# KTSC domain-containing protein and a nanobody: seventeen questions about an interface

The target is the KTSC domain-containing protein from Sphingopyxis.

Target sequence: MIDHVAYDEAASVLSISFRGTGRYLYHGVPRAIYDGLCAADSLGAYFNAHIKDHFRCERNPARRRFGPGA

Starting nanobody: QVQLQESGGGLVQPGGSLRLSCAASGSVSSIVIMGWYRQPPGKQREWVATINSDGIAKYADSVKGRFAISRDNAKNTVYLQMNDLKPEDTAVYYCNAILQYSQSWGQGTQVTVSS

Every structure here, and every verdict on binding, is computed by a model; nothing has been measured.

## 1. I33K

Start in CDR1 of the binder, counting residues straight along the chain rather than by an antibody scheme. I33 rests against the target's H50, H54 and F55. The edit swaps this nonpolar side chain for a long, positively charged one. The template, meaning the best design so far, is the starting nanobody. Will I33K let the binder engage the target more strongly?

Prediction: No, far less strongly. The model no longer places K33 with any confidence, so there are no new contacts to read. A likely reason is that a charged lysine is a poor replacement for a nonpolar residue beside F55. The template stays as it was.

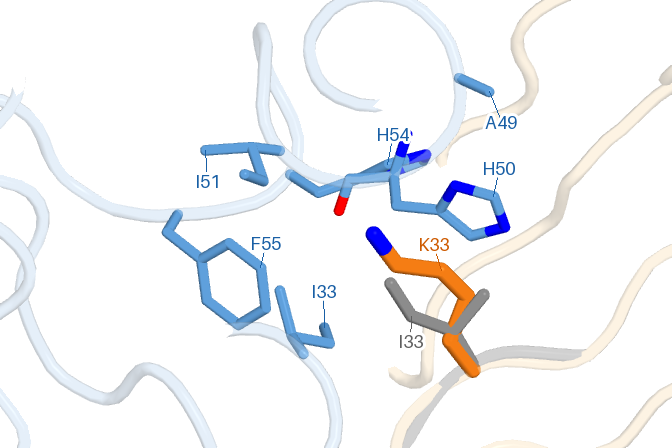
I33K, variant laid onto the earlier design's pose, with the old side chain in gray, the new one in orange and target residues I33, A49, H50, I51, H54 and F55 in blue. Only one of the repeated predictions is pictured each time, with dashes for its possible hydrogen bonds; a bond that most other predictions lack is treated as absent in the text.

## 2. I98M

Move to CDR3. The binder's I98 touches the target's own I33, one nonpolar residue against another. Methionine is also nonpolar, but longer and more flexible. In your view, is the I98M variant a gain or a loss for binding?

Prediction: Seemingly neither; a wash. M98 reaches P30 and A32 as well as the target's I33. Elsewhere W47 gains H50, K58 gains A49, and Q100 gains an H-bond to S12. Against that, V32 loses F55, Y37 loses its H-bond to H50, and T50 loses its H-bond to the backbone of A49. Perhaps these changes offset one another. The template is unchanged.

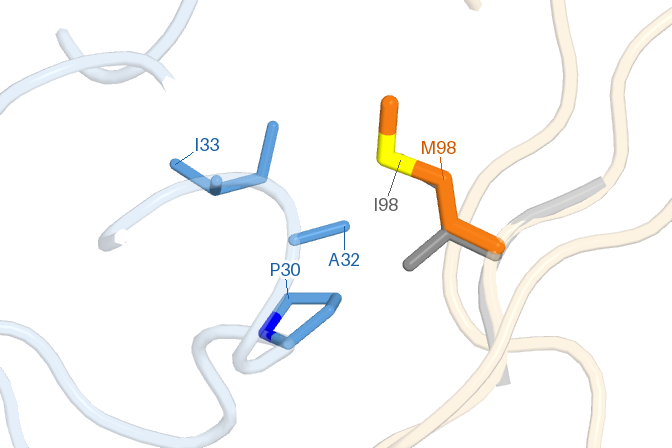
I98M, with the old binder laid onto the new pose and target residues P30, A32 and I33 drawn.

## 3. K58I

K58, in CDR2, is a busy residue. It H-bonds to the backbone of the target's N48 and K52, forms a salt bridge with D53, and lies against H54. The edit puts a nonpolar isoleucine there. Might the K58I variant be expected to bind the target more poorly?

Prediction: Yes, poorer binding is expected. I58 has no reliably modelled position. The probable reason is simple: isoleucine carries no charge to pair with D53 and has no side-chain group that can H-bond. K58 stays in the template.

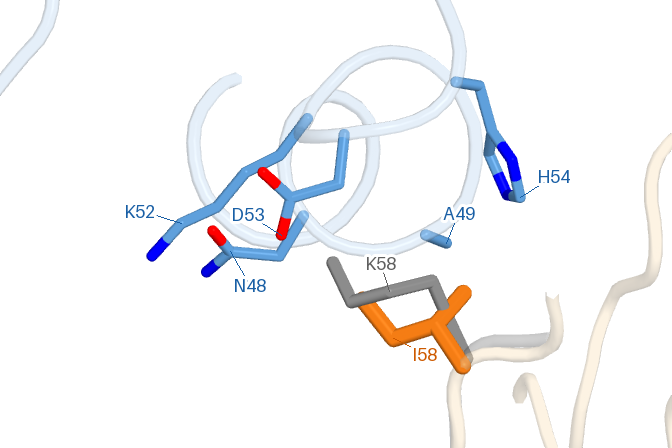
K58I, variant laid onto the earlier design's pose, with target residues N48, A49, K52, D53 and H54 drawn.

## 4. I33L

Return to position 33, where the template's isoleucine touches H50, H54 and F55. Leucine has the same atoms in a different arrangement, and is just as nonpolar. Would the I33L variant be preferred over the template for engaging the target?

Prediction: Yes, it is expected to bind better. Yet L33 keeps H50 and H54 and loses F55, so the contact list does not explain the gain. One may infer only that leucine's shape suits the site better. I33L is carried forward, and the template now has L33.

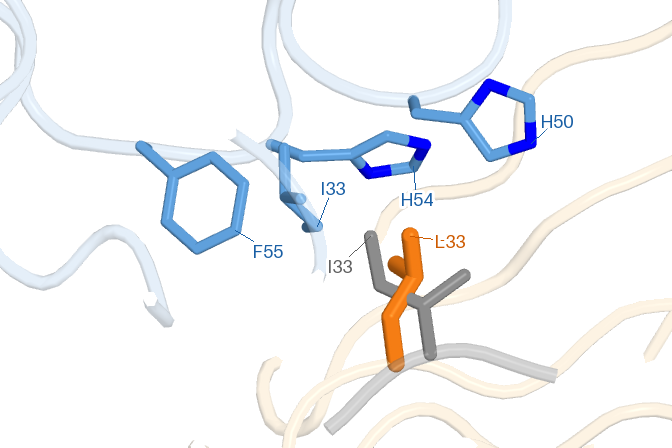
I33L, with target residues I33, H50, H54 and F55 drawn.

## 5. L33Y/I56H

Two edits arrive together. L33 touches H50 and H54; I56, in CDR2, touches D53. Tyrosine brings a larger aromatic ring with a hydroxyl, and histidine replaces a nonpolar side chain with a polar one. Will L33Y/I56H let the binder engage the target more strongly?

Prediction: No, far less strongly. Neither new residue settles into a trustworthy modelled position. Tyrosine's extra bulk may be hard to fit, but the edits were made as a pair, so the blame cannot be assigned. Both are dropped.

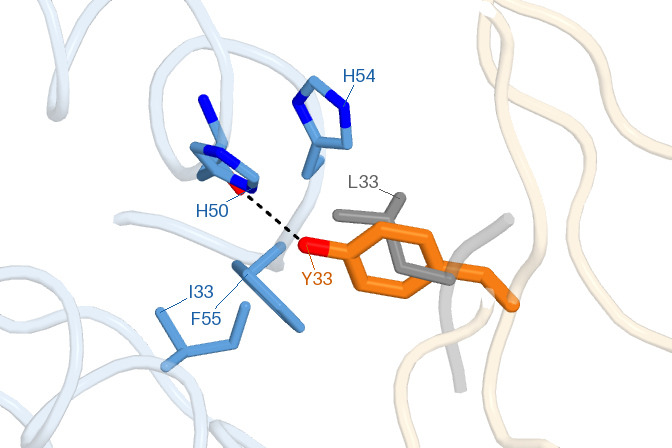
L33Y, with target residues I33, H50, H54 and F55 drawn.

## 6. T50L/N52T

Stay in CDR2. T50 H-bonds to the backbone of A49 and to H54. N52 H-bonds to the backbone of H54 and lies against that same residue. The pair of edits makes position 50 nonpolar and gives position 52 a smaller polar side chain. Is the T50L/N52T variant a gain or a loss for binding, would you say?

Prediction: Seemingly a loss, and a large one. The model commits to no placement for L50 or T52. Leucine's side chain cannot H-bond, which may matter here, though the share owed to each edit is unknown. The template keeps T50 and N52.

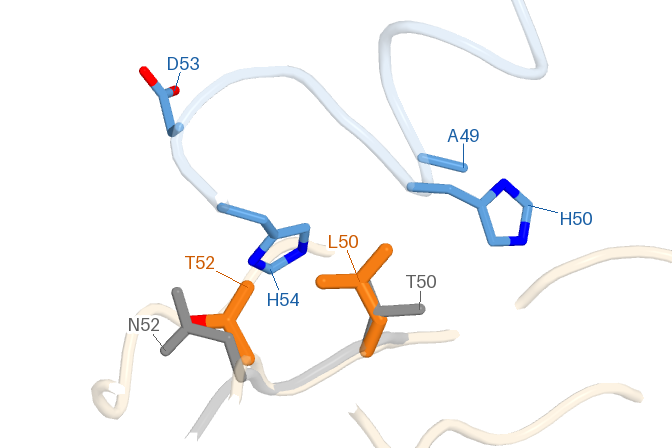
T50L/N52T, variant laid onto the earlier design's pose, with target residues A49, H50, D53 and H54 drawn.

## 7. Q100L

In CDR3, the side chain of Q100 lies on P30, while its backbone H-bonds with the backbone of R31 and A32. Leucine is similar in reach but has no polar amide. Might the Q100L variant be expected to bind the target more poorly?

Prediction: No; it should bind better. L100 now touches G28 and keeps the backbone H-bond with R31, but not the one with A32. L33 gains the target's I33 and F55 but loses H50, and W47 gains H50. V32 loses F55, and Y37 loses its H-bond to H50. Plausibly, a nonpolar side chain suits the stretch around G28 and P30 better than an amide does. Q100L is carried forward.

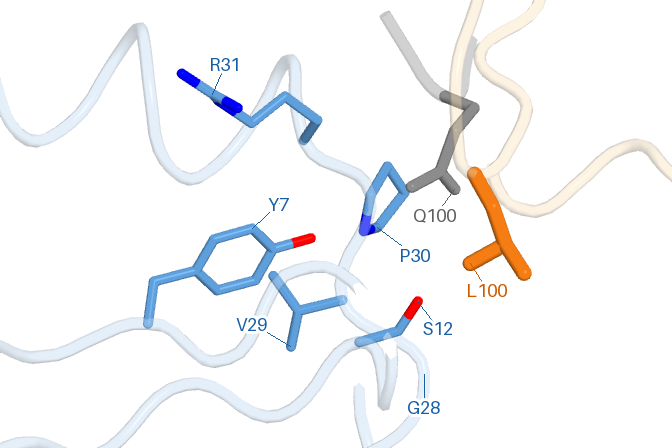
Q100L, with target residues Y7, S12, G28, V29, P30 and R31 drawn.

## 8. V32Q/L100I

V32, in CDR1, touches P30. L100 touches G28 and holds its backbone H-bond with R31. One edit makes position 32 polar; the other exchanges leucine for its isomer. Would the V32Q/L100I variant be preferred over the template?

Prediction: No, the template is expected to bind much better. Yet Q32 still touches P30, and I100 repeats every contact of L100. Elsewhere I98 gains the target's I33 and K58 loses H54. These contacts do not account for so large a drop. Glutamine's polarity beside proline is one suspect, but the pair leaves it unproven. The template is unchanged.

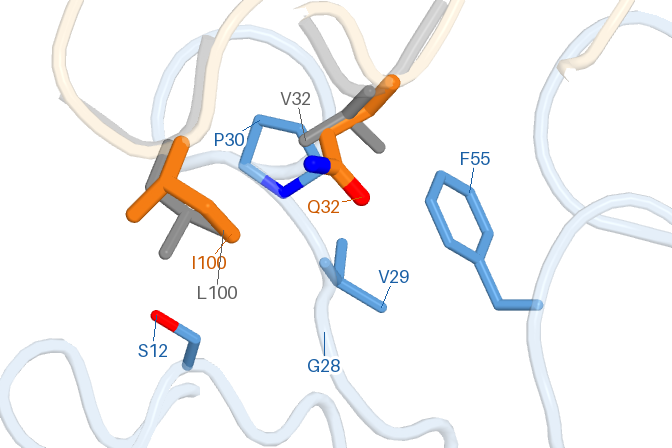
V32Q/L100I, with target residues S12, G28, V29, P30 and F55 drawn.

## 9. L100E

Here position 100 is changed alone. L100 still touches G28 and pairs through its backbone with R31. Glutamate puts a negative charge there. Will L100E let the binder engage the target more strongly?

Prediction: No, far less strongly. E100 touches P30, and its backbone H-bonds with R31 and A32. V32 regains F55, L33 regains H50, and Y37 regains its H-bond to H50, while L33 loses the target's I33 and F55 and W47 loses H50. The contact count hardly looks poor, so the likelier trouble is a charge where a nonpolar side chain is favored. L100 stays.

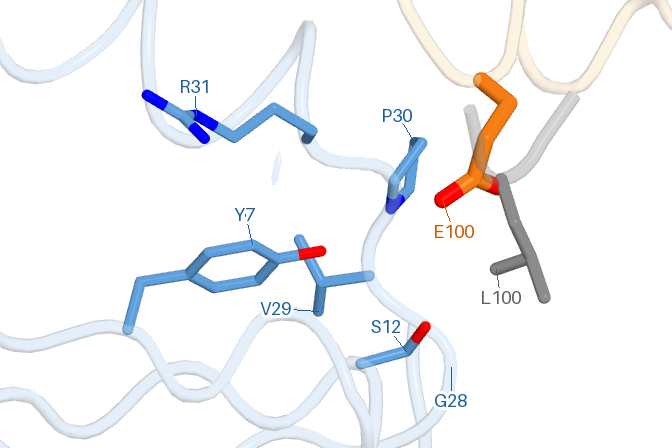
L100E, with target residues Y7, S12, G28, V29, P30 and R31 drawn.

## 10. L99G

L99 sits next door in CDR3 and only grazes P30. Glycine removes its side chain altogether. Is the L99G variant a gain or a loss for binding?

Prediction: Seemingly a loss. G99 grazes P30 just as L99 did. The change shows up at Y101, which loses both its packing against E9 and its H-bond to the E9 backbone. Glycine is the most flexible residue, so the loop may hold its neighbor less firmly. The template keeps L99.

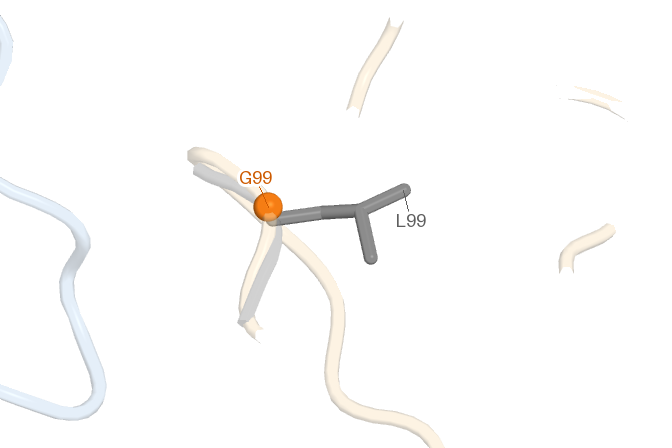
L99G, with no target residue close enough to be drawn.

## 11. Y101R

Now Y101 itself, which H-bonds to the backbone of the target's E9 and packs against that residue. Arginine exchanges an aromatic ring for a long, positively charged chain. Might the Y101R variant be expected to bind the target more poorly?

Prediction: No; binding should be similar. R101 makes the same two contacts with E9, which probably explains the small effect. The edit is not carried forward.

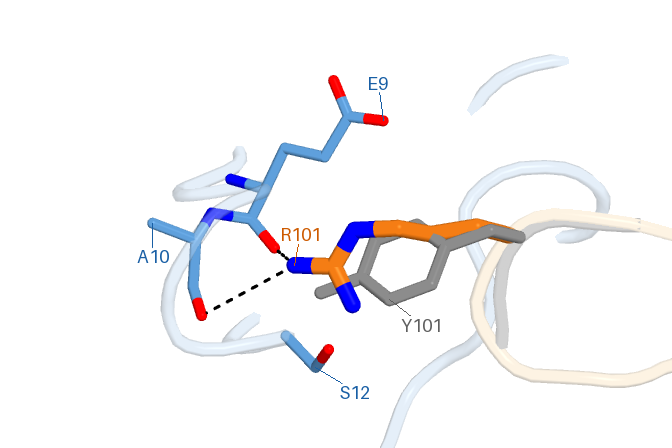
Y101R, with target residues E9, A10 and S12 drawn.

## 12. V32E/N52W

V32 touches P30; N52 H-bonds to the backbone of H54 and packs against it. The edits bring a negative charge to position 32 and a large aromatic ring to position 52. Would the V32E/N52W variant be preferred over the template?

Prediction: No, the template is expected to bind far better. Neither E32 nor W52 gets a dependable pose. Charge at one position and bulk at the other are both plausible causes, and this pair cannot separate them. The template is unchanged.

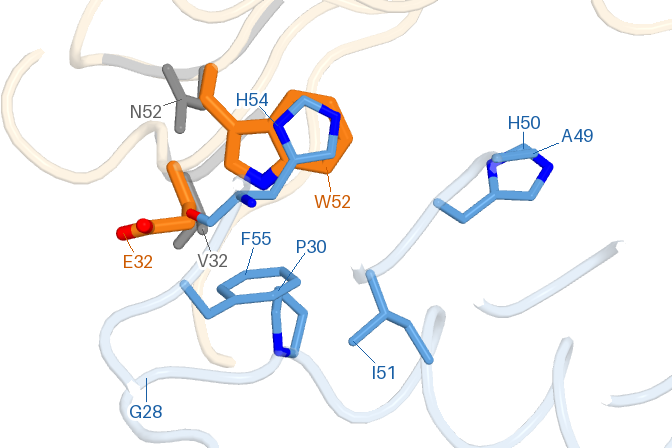
V32E/N52W, variant laid onto the earlier design's pose, with target residues G28, P30, A49, H50, I51, H54 and F55 drawn.

## 13. I98M

This edit returns on a changed template, which now has L33 and L100. I98 here touches P30. Will I98M let the binder engage the target more strongly this time?

Prediction: No, about as strongly. M98 touches P30, A32 and the target's I33, while V32 gains F55 and L100 gains S12. The added contacts bring no predicted benefit; perhaps one nonpolar side chain serves about as well as the other. I98 stays.

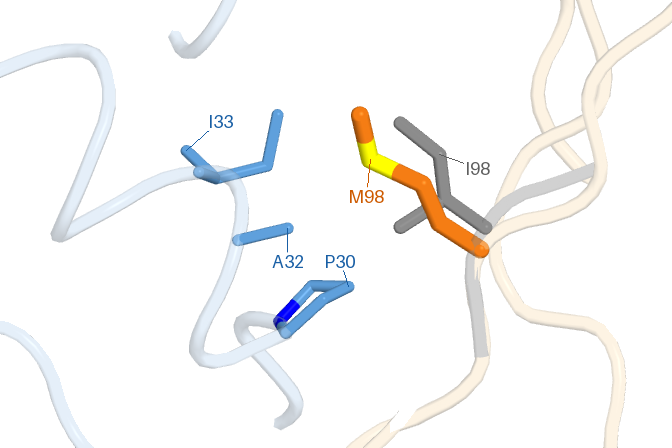
I98M, with target residues P30, A32 and I33 drawn.

## 14. T50N/N52S

In this template T50 merely grazes H54, while N52 H-bonds to the H54 backbone and packs against H54. The edits put an amide at position 50 and a shorter hydroxyl side chain at position 52. Is the T50N/N52S variant a gain or a loss for binding, in your view?

Prediction: Seemingly neither; a wash. N50 H-bonds to the backbone of A49 and to H50 and H54, and also packs against H54. S52 keeps the packing but loses the H-bond. V32 gains F55, I56 gains H54 and I98 gains the target's I33, while L33 loses that I33 and F55. New H-bonds at 50 may be offset by the loss at 52. Neither edit is kept.

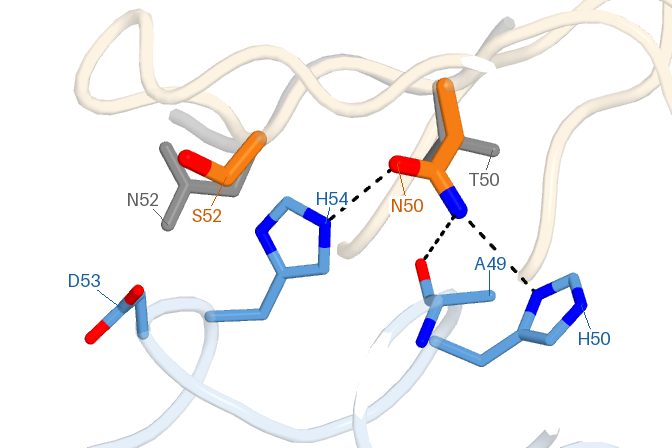
T50N/N52S, with target residues A49, H50, D53 and H54 drawn.

## 15. L100V

L100 touches G28 and H-bonds through its backbone with R31. Valine is nonpolar too, but shorter. Might the L100V variant be expected to bind the target more poorly?

Prediction: Yes, much poorer binding is expected. V100 has no pose worth trusting. Being nonpolar is evidently not enough for the model, and the shorter side chain may fill the site less well. L100 stays.

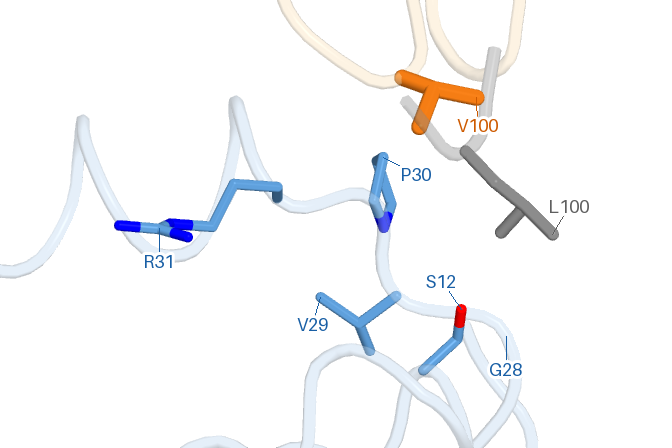
L100V, with target residues S12, G28, V29, P30 and R31 drawn.

## 16. T50N/Y101R

Two edits met earlier now come together, with N52 left alone. T50 grazes H54; Y101 packs against E9 and H-bonds to its backbone. Would the T50N/Y101R variant be preferred over the template?

Prediction: Yes, it is expected to bind better. N50 H-bonds to the A49 backbone, H50 and H54, and packs against H54. R101 keeps both E9 contacts and adds an H-bond to S12. V32 gains F55 and I56 gains H54, while L33 loses the target's I33 and F55. The new polar contacts plausibly help. Y101R alone made little difference, but T50N was never tried alone, so the credit stays with the pair. Both edits are carried forward.

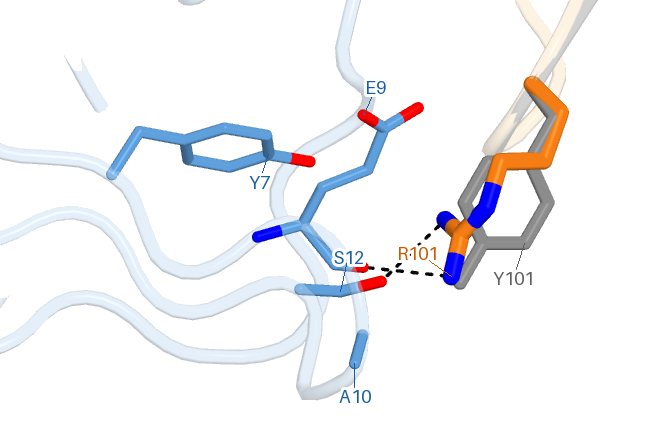
Y101R, with target residues Y7, E9, A10 and S12 drawn.

## 17. L100M

L100 now touches G28 and P30 and keeps its backbone H-bond with R31. Methionine is nonpolar, longer and more flexible. Will L100M let the binder engage the target more strongly?

Prediction: No, about as strongly. M100 keeps all those contacts and adds S12. A nonpolar side chain of similar reach seems to serve equally well. The template keeps L100.

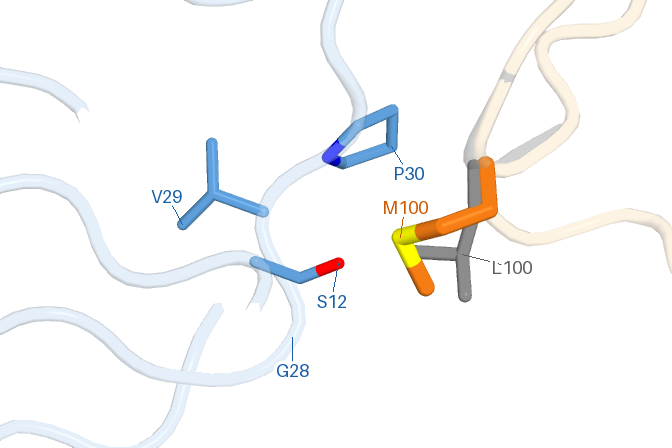
L100M, with target residues S12, G28, V29 and P30 drawn.

## What this target wants from a binder

The overall best is the variant from question 16, which carries I33L, T50N, Q100L and Y101R. It is predicted to bind far better than the starting nanobody.

Best design: QVQLQESGGGLVQPGGSLRLSCAASGSVSSIVLMGWYRQPPGKQREWVANINSDGIAKYADSVKGRFAISRDNAKNTVYLQMNDLKPEDTAVYYCNAILLRSQSWGQGTQVTVSS

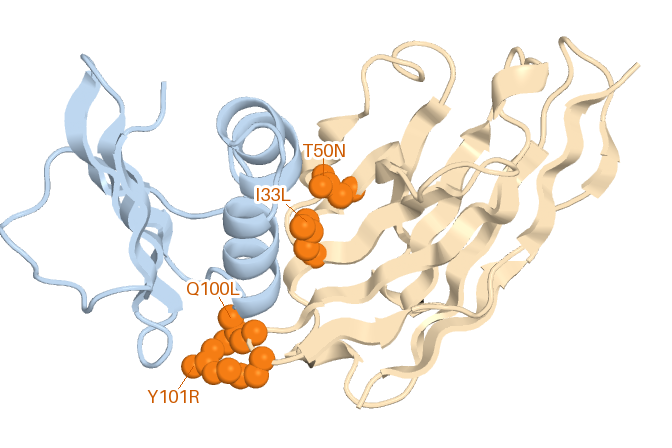
The whole final complex, with the target in pale blue, the binder in pale orange, and the side chains that differ from the start as orange spheres.

The predictions favor a nonpolar side chain at position 33, near H54, with leucine ahead of isoleucine. Lysine fares far worse, and tyrosine failed in a pair. Position 100, over G28 and P30, is the most exacting: leucine and methionine do equally well, glutamine is weaker, and glutamate and valine are much weaker. Isoleucine failed there too, but alongside V32Q. Valine at 32, against P30 and F55, looks worth keeping, since both polar replacements came in failing pairs.

Around A49, H50, H54 and D53, the binder needs side chains that can H-bond. K58 suits D53 and the nearby backbone, and isoleucine there is worse. Asparagine at 50 makes several H-bonds, though its own effect was never isolated. N52 also H-bonds to H54; its replacements were tested only in pairs, so its weight remains uncertain.

Other positions are more forgiving. Isoleucine and methionine are interchangeable at 98, as are tyrosine and arginine at 101 when changed alone. Leucine at 99 is favored over glycine despite scarcely meeting the target. What to avoid, then, is charge at 33 or 100, a shortened side chain at 100, and the loss of the lysine at 58.